The target was a DeoR/GlpR family DNA-binding transcription regulator from Vibrio taketomensis.

Target sequence: MFDCSTTSLCIVQELIKSEKKVTIISNSSIVNDYVKGSSLKLIMIGGIYCDDNDSYTGSIAIDLLSKFSANRAFISCPSFNLEKGLYDNSEDEAMIRHLMMKNSKQVILVVDHTKFDSFSLMKISDVDCVDILITDKKLTDDEQRICSTSNITIL

Starting binder: GSQFKLIRKLLLFILELFEEENEDVVLVFSGSDFKPIWGAAFQFIEELKEAKKNGKSKEELKEIAEEIVEKFEEEEEEENN

This is the structural model for those sequences.
């Protein structure tokens, strides 16, 4: 007769997996409203508050963010061009987004079609720092070719 | 408009991500350009953690993702009115 040792191990492994922790790092003040009361951990990157963007930026924010590494960065930006790169509306926001991309193992860019080929003042990064592109836009043949040569997975 | 297609793609990516992850995860989210999208992502991540506990199937998780998309679609329509 087989005892329950295999079943007991599966139960212990299931309990261990159910205690997986998810940590969210963000400089957006609005993120607090979404994670409040949840089981998600939040590390809020504080600094100089920008009312127009509901975010924290500046040298203190950069210093805090630099202390962390992440598995994945989910990045959005105001302007995106596959040949020219990712662009932002301000230097302060661009610096934060750049550091988030640099300190993460995988970069997921999430942009809708309105962000393509629009104008923004400050460069965040070239496209070679992007691993995955999630977009609602149907990419042209030229855009698909650029993603392929830059090792960007399109979703 | 097409933000709901974007949200759906994001949630399905997160589903695949969580099926592959066995350890604690640290995720960074940039600023507030996509308020509804980040909200949908966080809500779905919480559902994924509970689903592991409750043994939900992948198909049940996809249905939960679609319910989240529909909820944000309803909220967007109300804000535009």

All structures here were computer models, and the effects on binding were predicted from them rather than measured.

## Mutant 1: F13L/L27M

F13L/L27M left predicted binding about level with the parent, the best design so far. In the binder's first helix, Phe13 had rested against target Phe74, Ile108, Ile132, Ile134 and Leu155, and the smaller leucine let go of Phe74 and Ile134. On the binder's strand, Met27 lost target Ile24 but kept Phe74 and the backbone hydrogen bonds to Thr23 and Ile25. Both sites apparently accepted another hydrophobic side chain.

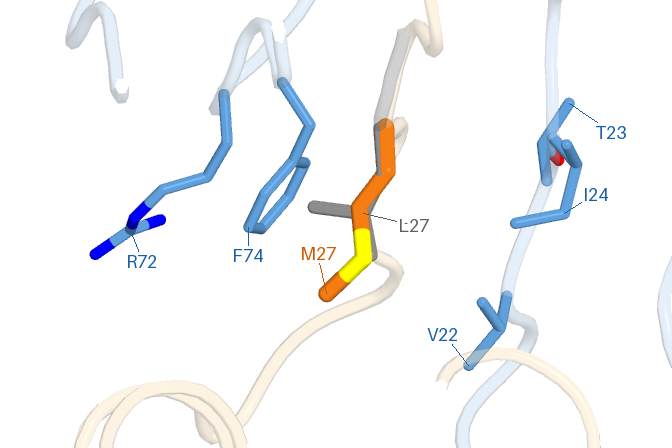
L27M, with the old side chain in gray, the new one in orange, and target residues including Thr23, Ile24 and Phe74 in blue. Dashes in these pictures mark polar contacts in a single prediction; some don't hold up in repeat predictions, and the text doesn't count them.

## Mutant 2: I45L

I45L made neither a better nor a poorer predicted binder. In the second helix, leucine kept isoleucine's contact with target Val22 and added Leu40. Binder Phe18 meanwhile lost Val22, so the gain may have been offset.

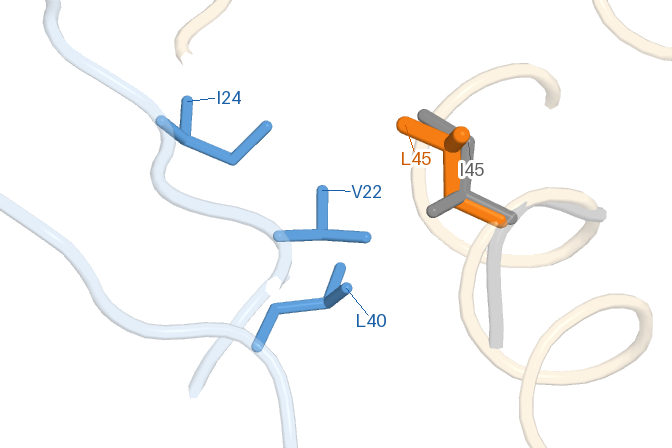
I45L beside target Val22, Ile24 and Leu40.

## Mutant 3: K9E/K52F

With K9E/K52F, predicted binding was essentially unchanged. Glu9 still touched target Leu155 but could not donate lysine's hydrogen bonds to the backbone of Thr135 and Leu155. Binder Phe52 reached target Lys17 and Ser18, where lysine had made no steady contact, and perhaps compensated.

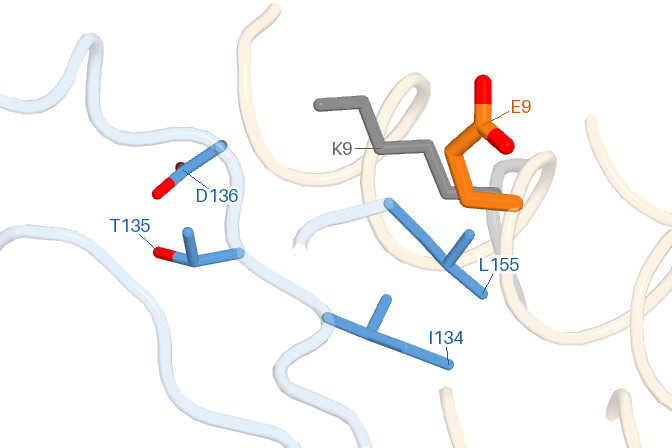
K9E near target Ile134, Thr135 and Leu155.

## Mutant 4: L6F/K9L/D33N/E46K

L6F/K9L/D33N/E46K was a poorer predicted binder. Phe6 retained leucine's contacts and added target Asp136, while binder residue 33 stayed peripheral. Leu9 gave up the hydrogen bonds to target Thr135 and Leu155, and Lys46 those to target Ser39. Contacts with target Val22 also thinned, leaving no single replacement to blame.

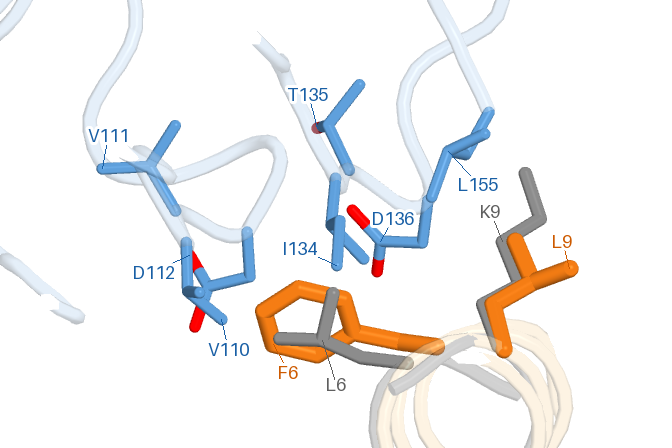
L6F and K9L with target Val110, Asp112, Thr135 and Leu155.

## Mutant 5: F13D/I14V

F13D/I14V gave a far poorer predicted binder, which could not be placed reliably on the target. In the parent, Phe13 and Ile14 had both leaned on target Phe74. Putting a charge into that hydrophobic patch while shortening its neighbor probably undermined the first helix's fit.

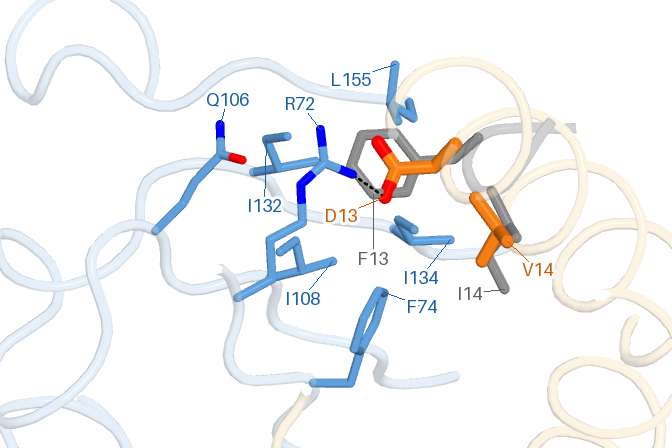
F13D and I14V with target Phe74, Ile108, Ile132 and Ile134.

## Mutant 6: L27Y

L27Y was predicted to bind about as well as the parent. Tyrosine preserved the strand's backbone bonds and its contact with target Phe74, exchanging Ile24 for Val22 and Arg72. There seemed to be room for a ring, but little reward.

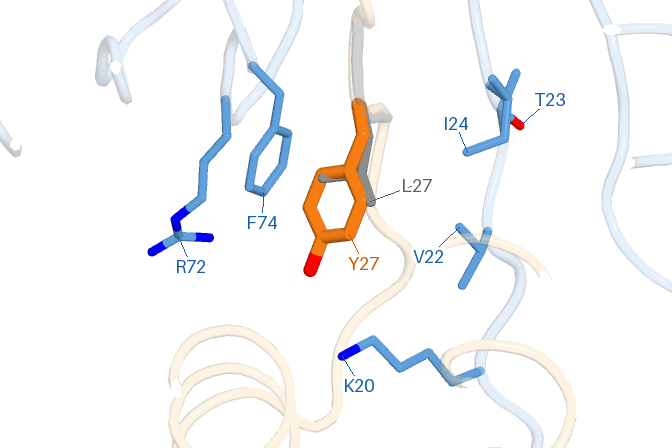
L27Y among target Val22, Ile24, Arg72 and Phe74.

## Mutant 7: V25L/L27F/D33K/K49V

V25L/L27F/D33K/K49V was a comparable predicted binder, so the starting design remained the parent. Phe27 added contacts with target Val22 and Arg72, and Lys33 formed a backbone bond with target Asn53. Possibly balancing these, Leu25 lost target Val22, Val49 lost the hydrogen bonds to target Ser39, and the salt bridge from binder Lys35 to target Asp54 disappeared.

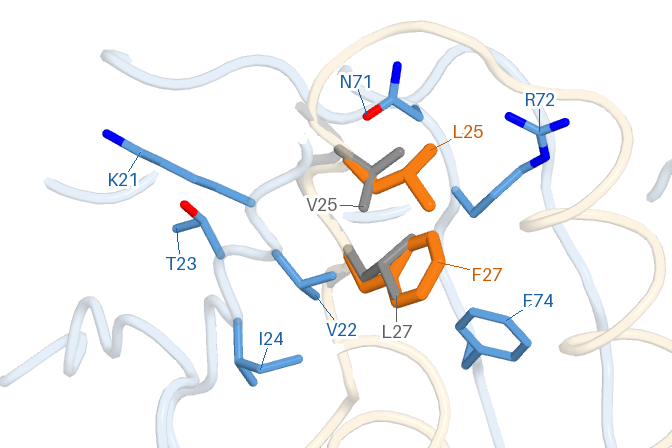
L27F and V25L beside target Val22, Ile24, Arg72 and Phe74.

## Mutant 8: E23G/S32G/I45L/K49M

E23G/S32G/I45L/K49M produced a better predicted binder and became the parent. Leu45 shifted from target Val22 to Leu40, while Met49 stayed against target Val22 without lysine's hydrogen bonds to Ser39. An uncharged side chain may have suited that hydrophobic surface. The glycines made little contact, though they could have eased the loops flanking the strand. I45L had been neutral alone, and the gain could not be assigned to any one replacement.

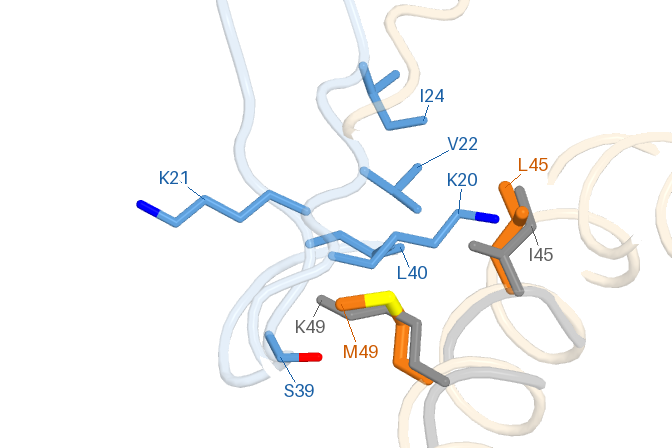
K49M and I45L near target Val22, Ser39 and Leu40.

## Mutant 9: L10Y/L17D/V26W/F29I

L10Y/L17D/V26W/F29I was a much poorer predicted binder, with no trustworthy bound arrangement. The parent's Leu10, Leu17 and Phe29 had all touched target Phe74, and its Val26 had sat against target Ile25 and Ala70. Added bulk and a new charge plausibly disrupted this core.

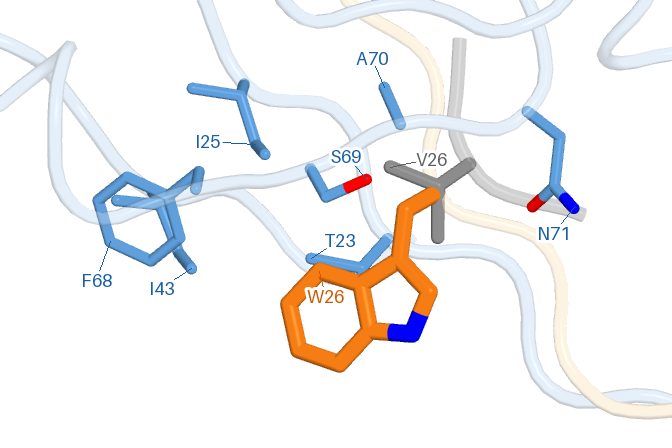
V26W with target Thr23, Ile25, Ala70 and Asn71.

## Mutant 10: F29S

F29S made the design a poorer predicted binder. Phe29 had lain against target Ile24 and Phe74, with its backbone bonded to Ile25 and Ser26. Serine exchanged all of this for backbone bonding to target Phe74, and binder Ser30 lost contacts too. The ring likely helped seat this end of the strand.

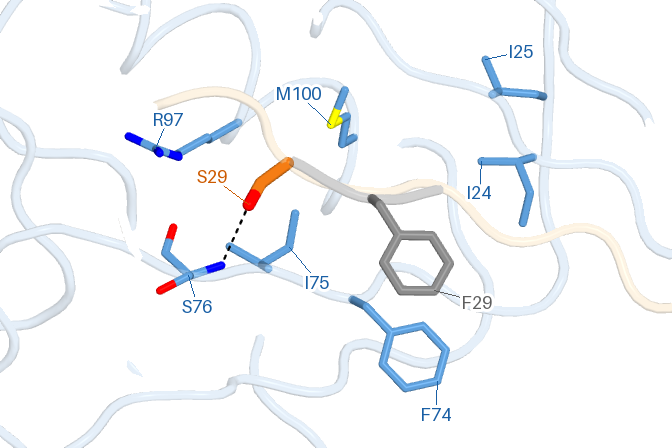
F29S beside target Ile24, Ile25 and Phe74.

## Mutant 11: I14T/L27F

I14T/L27F yielded a far poorer predicted binder whose position on the target was uncertain. Both original side chains had contacted target Phe74. Since rings at position 27 had been tolerated in the earlier parent, suspicion fell on the smaller, more polar Thr14, although it was never tested alone.

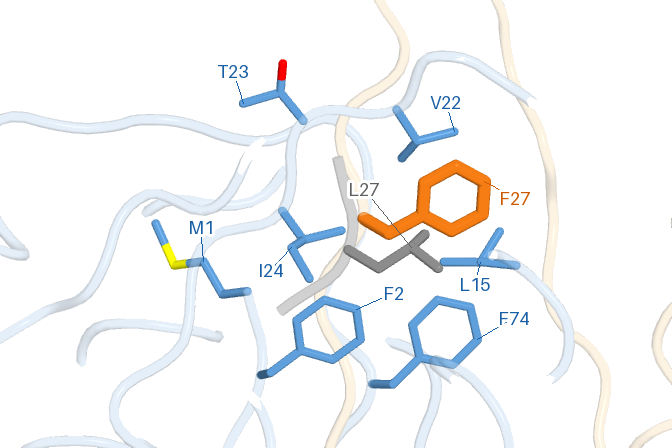
L27F with target Val22, Thr23, Ile24 and Phe74.

## Mutant 12: L17W/L27E/E46L/M49F

L17W/L27E/E46L/M49F came out as a poorer predicted binder. Glu27 gained a salt bridge to target Arg72 but lost Ile24, and Trp17 traded target Phe74 for Val22. Leu46 and Phe49 both reached target Leu40, while the hydrogen bonds to Ser39 vanished. Burying a carboxylate beside target Phe74 may have cost more than the salt bridge returned.

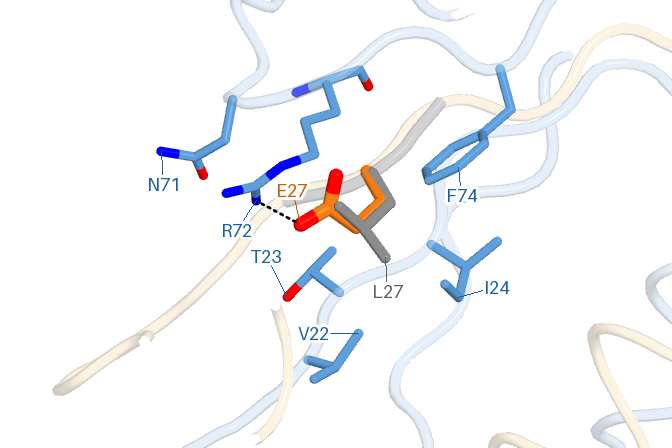
L27E near target Ile24, Arg72 and Phe74.

## Mutant 13: L10G/F42K

L10G/F42K was a far poorer predicted binder and gave no dependable model of the complex. Leu10 had touched target Phe74, and Phe42 had covered target Ile24, Val31, Tyr34 and Val35. Glycine tends to destabilize helices and lysine is costly to bury, so both helices may have lost their footing.

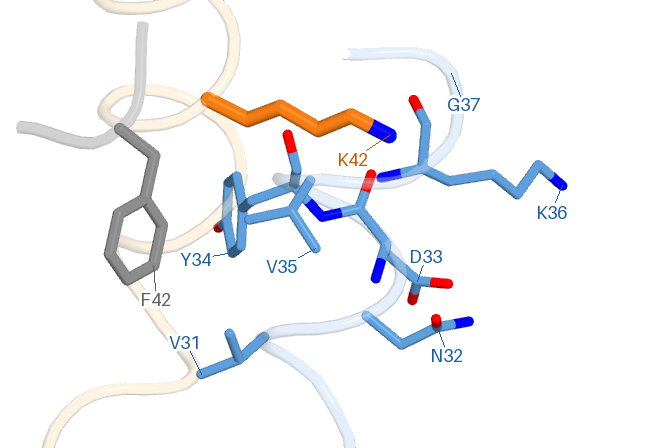
F42K, laid onto the parent's pose, near target Val31, Tyr34 and Val35.

## Mutant 14: F13H

F13H made little difference to predicted binding. Histidine lost target Ile132 but kept Phe74, Ile108, Ile134 and Leu155, and binder Glu20 gained a salt bridge to target Arg72. A flat, largely uncharged ring seemed an adequate substitute for phenylalanine.

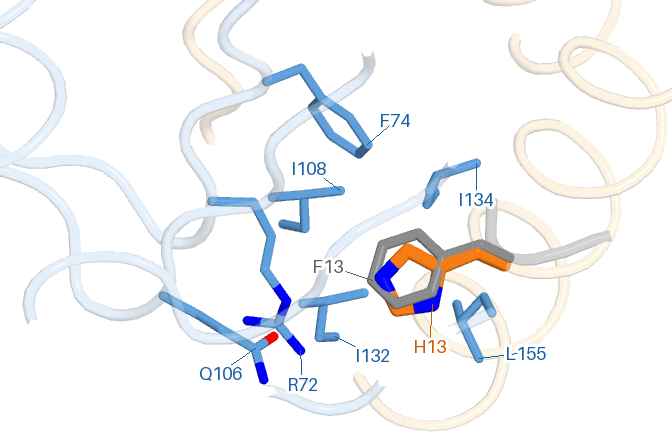
F13H among target Phe74, Ile108, Ile134 and Leu155.

## Mutant 15: E46A

E46A gave a better predicted binder and was carried forward. Glutamate had touched target Ser38 and hydrogen-bonded to Ser39, whereas alanine only grazed that loop, and binder Met49 now reached target Leu40. The contacts alone did not explain the gain. Alanine favors helices and avoids the cost of stripping water from a charge, which may have outweighed the lost bonds.

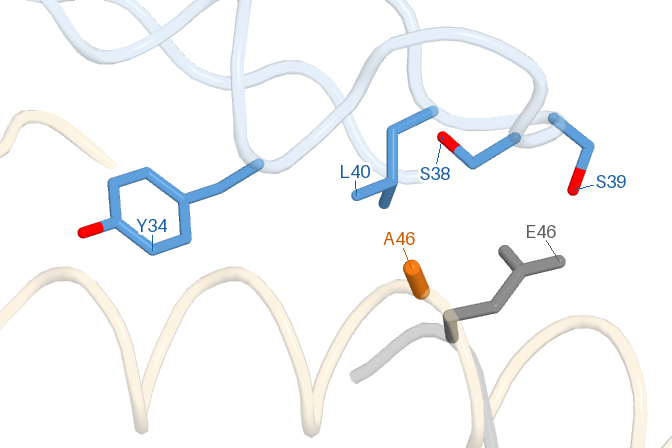
E46A beside target Tyr34, Ser38, Ser39 and Leu40.

## Mutant 16: Q3Y/G39L

Q3Y/G39L roughly matched the new parent as a predicted binder. Tyr3, like glutamine, hardly engaged the target. Leu39 settled against target Ile30 and Tyr34, where glycine had only brushed Tyr34, but the added contact brought no clear benefit.

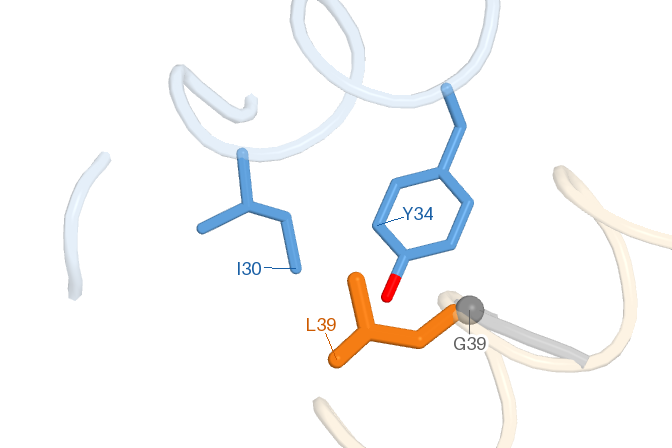
G39L with target Ile30 and Tyr34.

## Mutant 17: F13L/F29Y

F13L/F29Y resulted in a much poorer predicted binder. Leu13 lost target Phe74, as it had in the neutral first mutant. Tyr29 lost the backbone bonds to target Ile25 and Ser26 and only skimmed Phe74, while binder Ser30 lost its backbone bond to that same residue. The added hydroxyl was the likelier culprit, perhaps fitting poorly in a snug hydrophobic site.

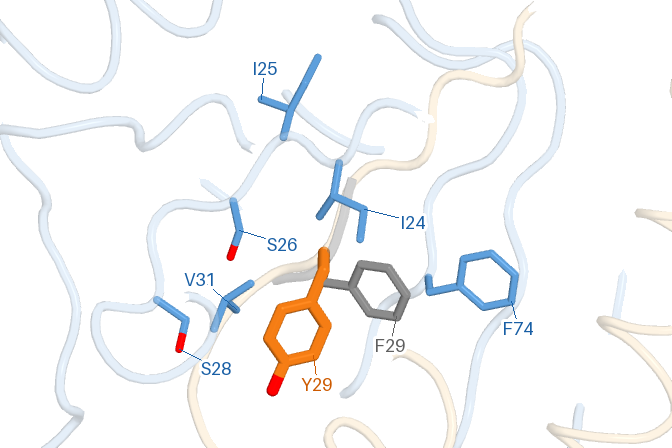
F29Y near target Ile24, Ile25, Ser26 and Phe74.

## Mutant 18: L27N

With L27N, the design became a poorer predicted binder. Leucine had paired its backbone with target Thr23 and Ile25 while resting against Arg72 and Phe74. Asparagine paired with target Arg72 and Phe74 instead and hydrogen-bonded to Ser104. This suggested that the polar side chain had shifted the strand's alignment.

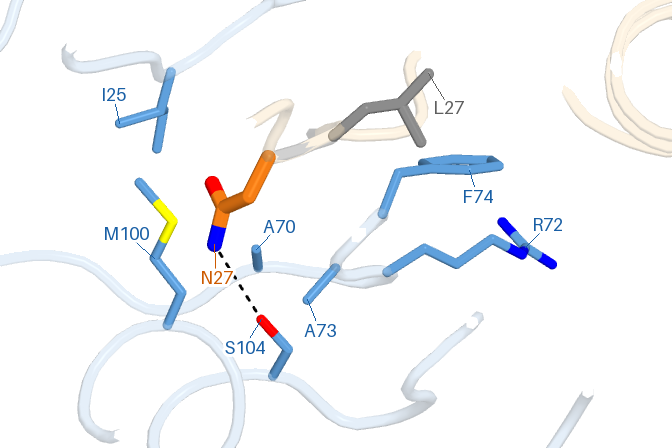
L27N with target Arg72, Ala73, Phe74 and Ser104.

## Mutant 19: V25L/V28A

V25L/V28A was a better predicted binder and replaced the parent. Leu25 kept target Asn71 and added Lys20 and Val22. Ala28 gave up target Ile25 and Ala70 but retained Ala73 and Met100, and both positions kept their backbone bonds. Longer reach at 25 or less crowding at 28 could have helped, but neither replacement was tested alone.

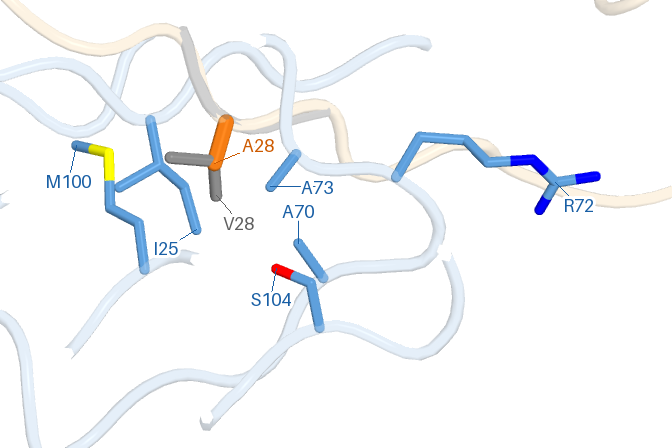
V28A among target Ile25, Ala70, Ala73 and Met100.

## The resulting design

Mutant 19 was the best overall, and a far better predicted binder than the start. It carried E23G/V25L/V28A/S32G/I45L/E46A/K49M.

Final sequence: GSQFKLIRKLLLFILELFEEENGDLVLAFSGGDFKPIWGAAFQFLAELMEAKKNGKSKEELKEIAEEIVEKFEEEEEEENN

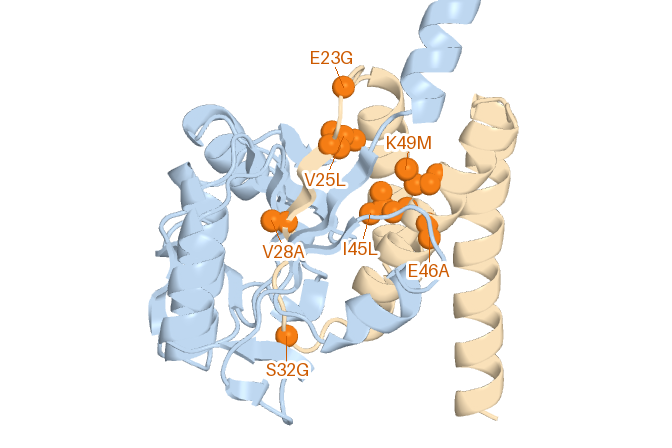
The final complex, with the target in pale blue, the binder in pale orange, and side chains that differ from the start as orange spheres.

## What this target wanted

The predictions favored a binder strand, from residue 25 to the adjoining Ser30, whose backbone paired with target Lys21, Thr23 and Ile25 on one side and Asn71, Arg72 and Phe74 on the other. Binder position 29 did best as phenylalanine. Position 27 accepted leucine, methionine or an aromatic ring, and Leu25 with Ala28 was a favorable combination.

On the first helix, they favored hydrophobic side chains at 6, 10, 13, 14 and 17, covering the surface around target Phe74 and Ile134, although histidine also served at 13. On the second, the best design set Trp38 against target Phe74, Phe42 against target Val31 and Tyr34, and Leu45 and Met49 against target Leu40, with alanine preferred to glutamate at 46.

The predictions disfavored serine at 29 and asparagine at 27, along with combinations that put charges into the hydrophobic core, shrank 10 or 14, or placed tyrosine at 29. Extra contacts often earned nothing, while preserving the strand's pairing and the hydrophobic surface around it appeared to matter most.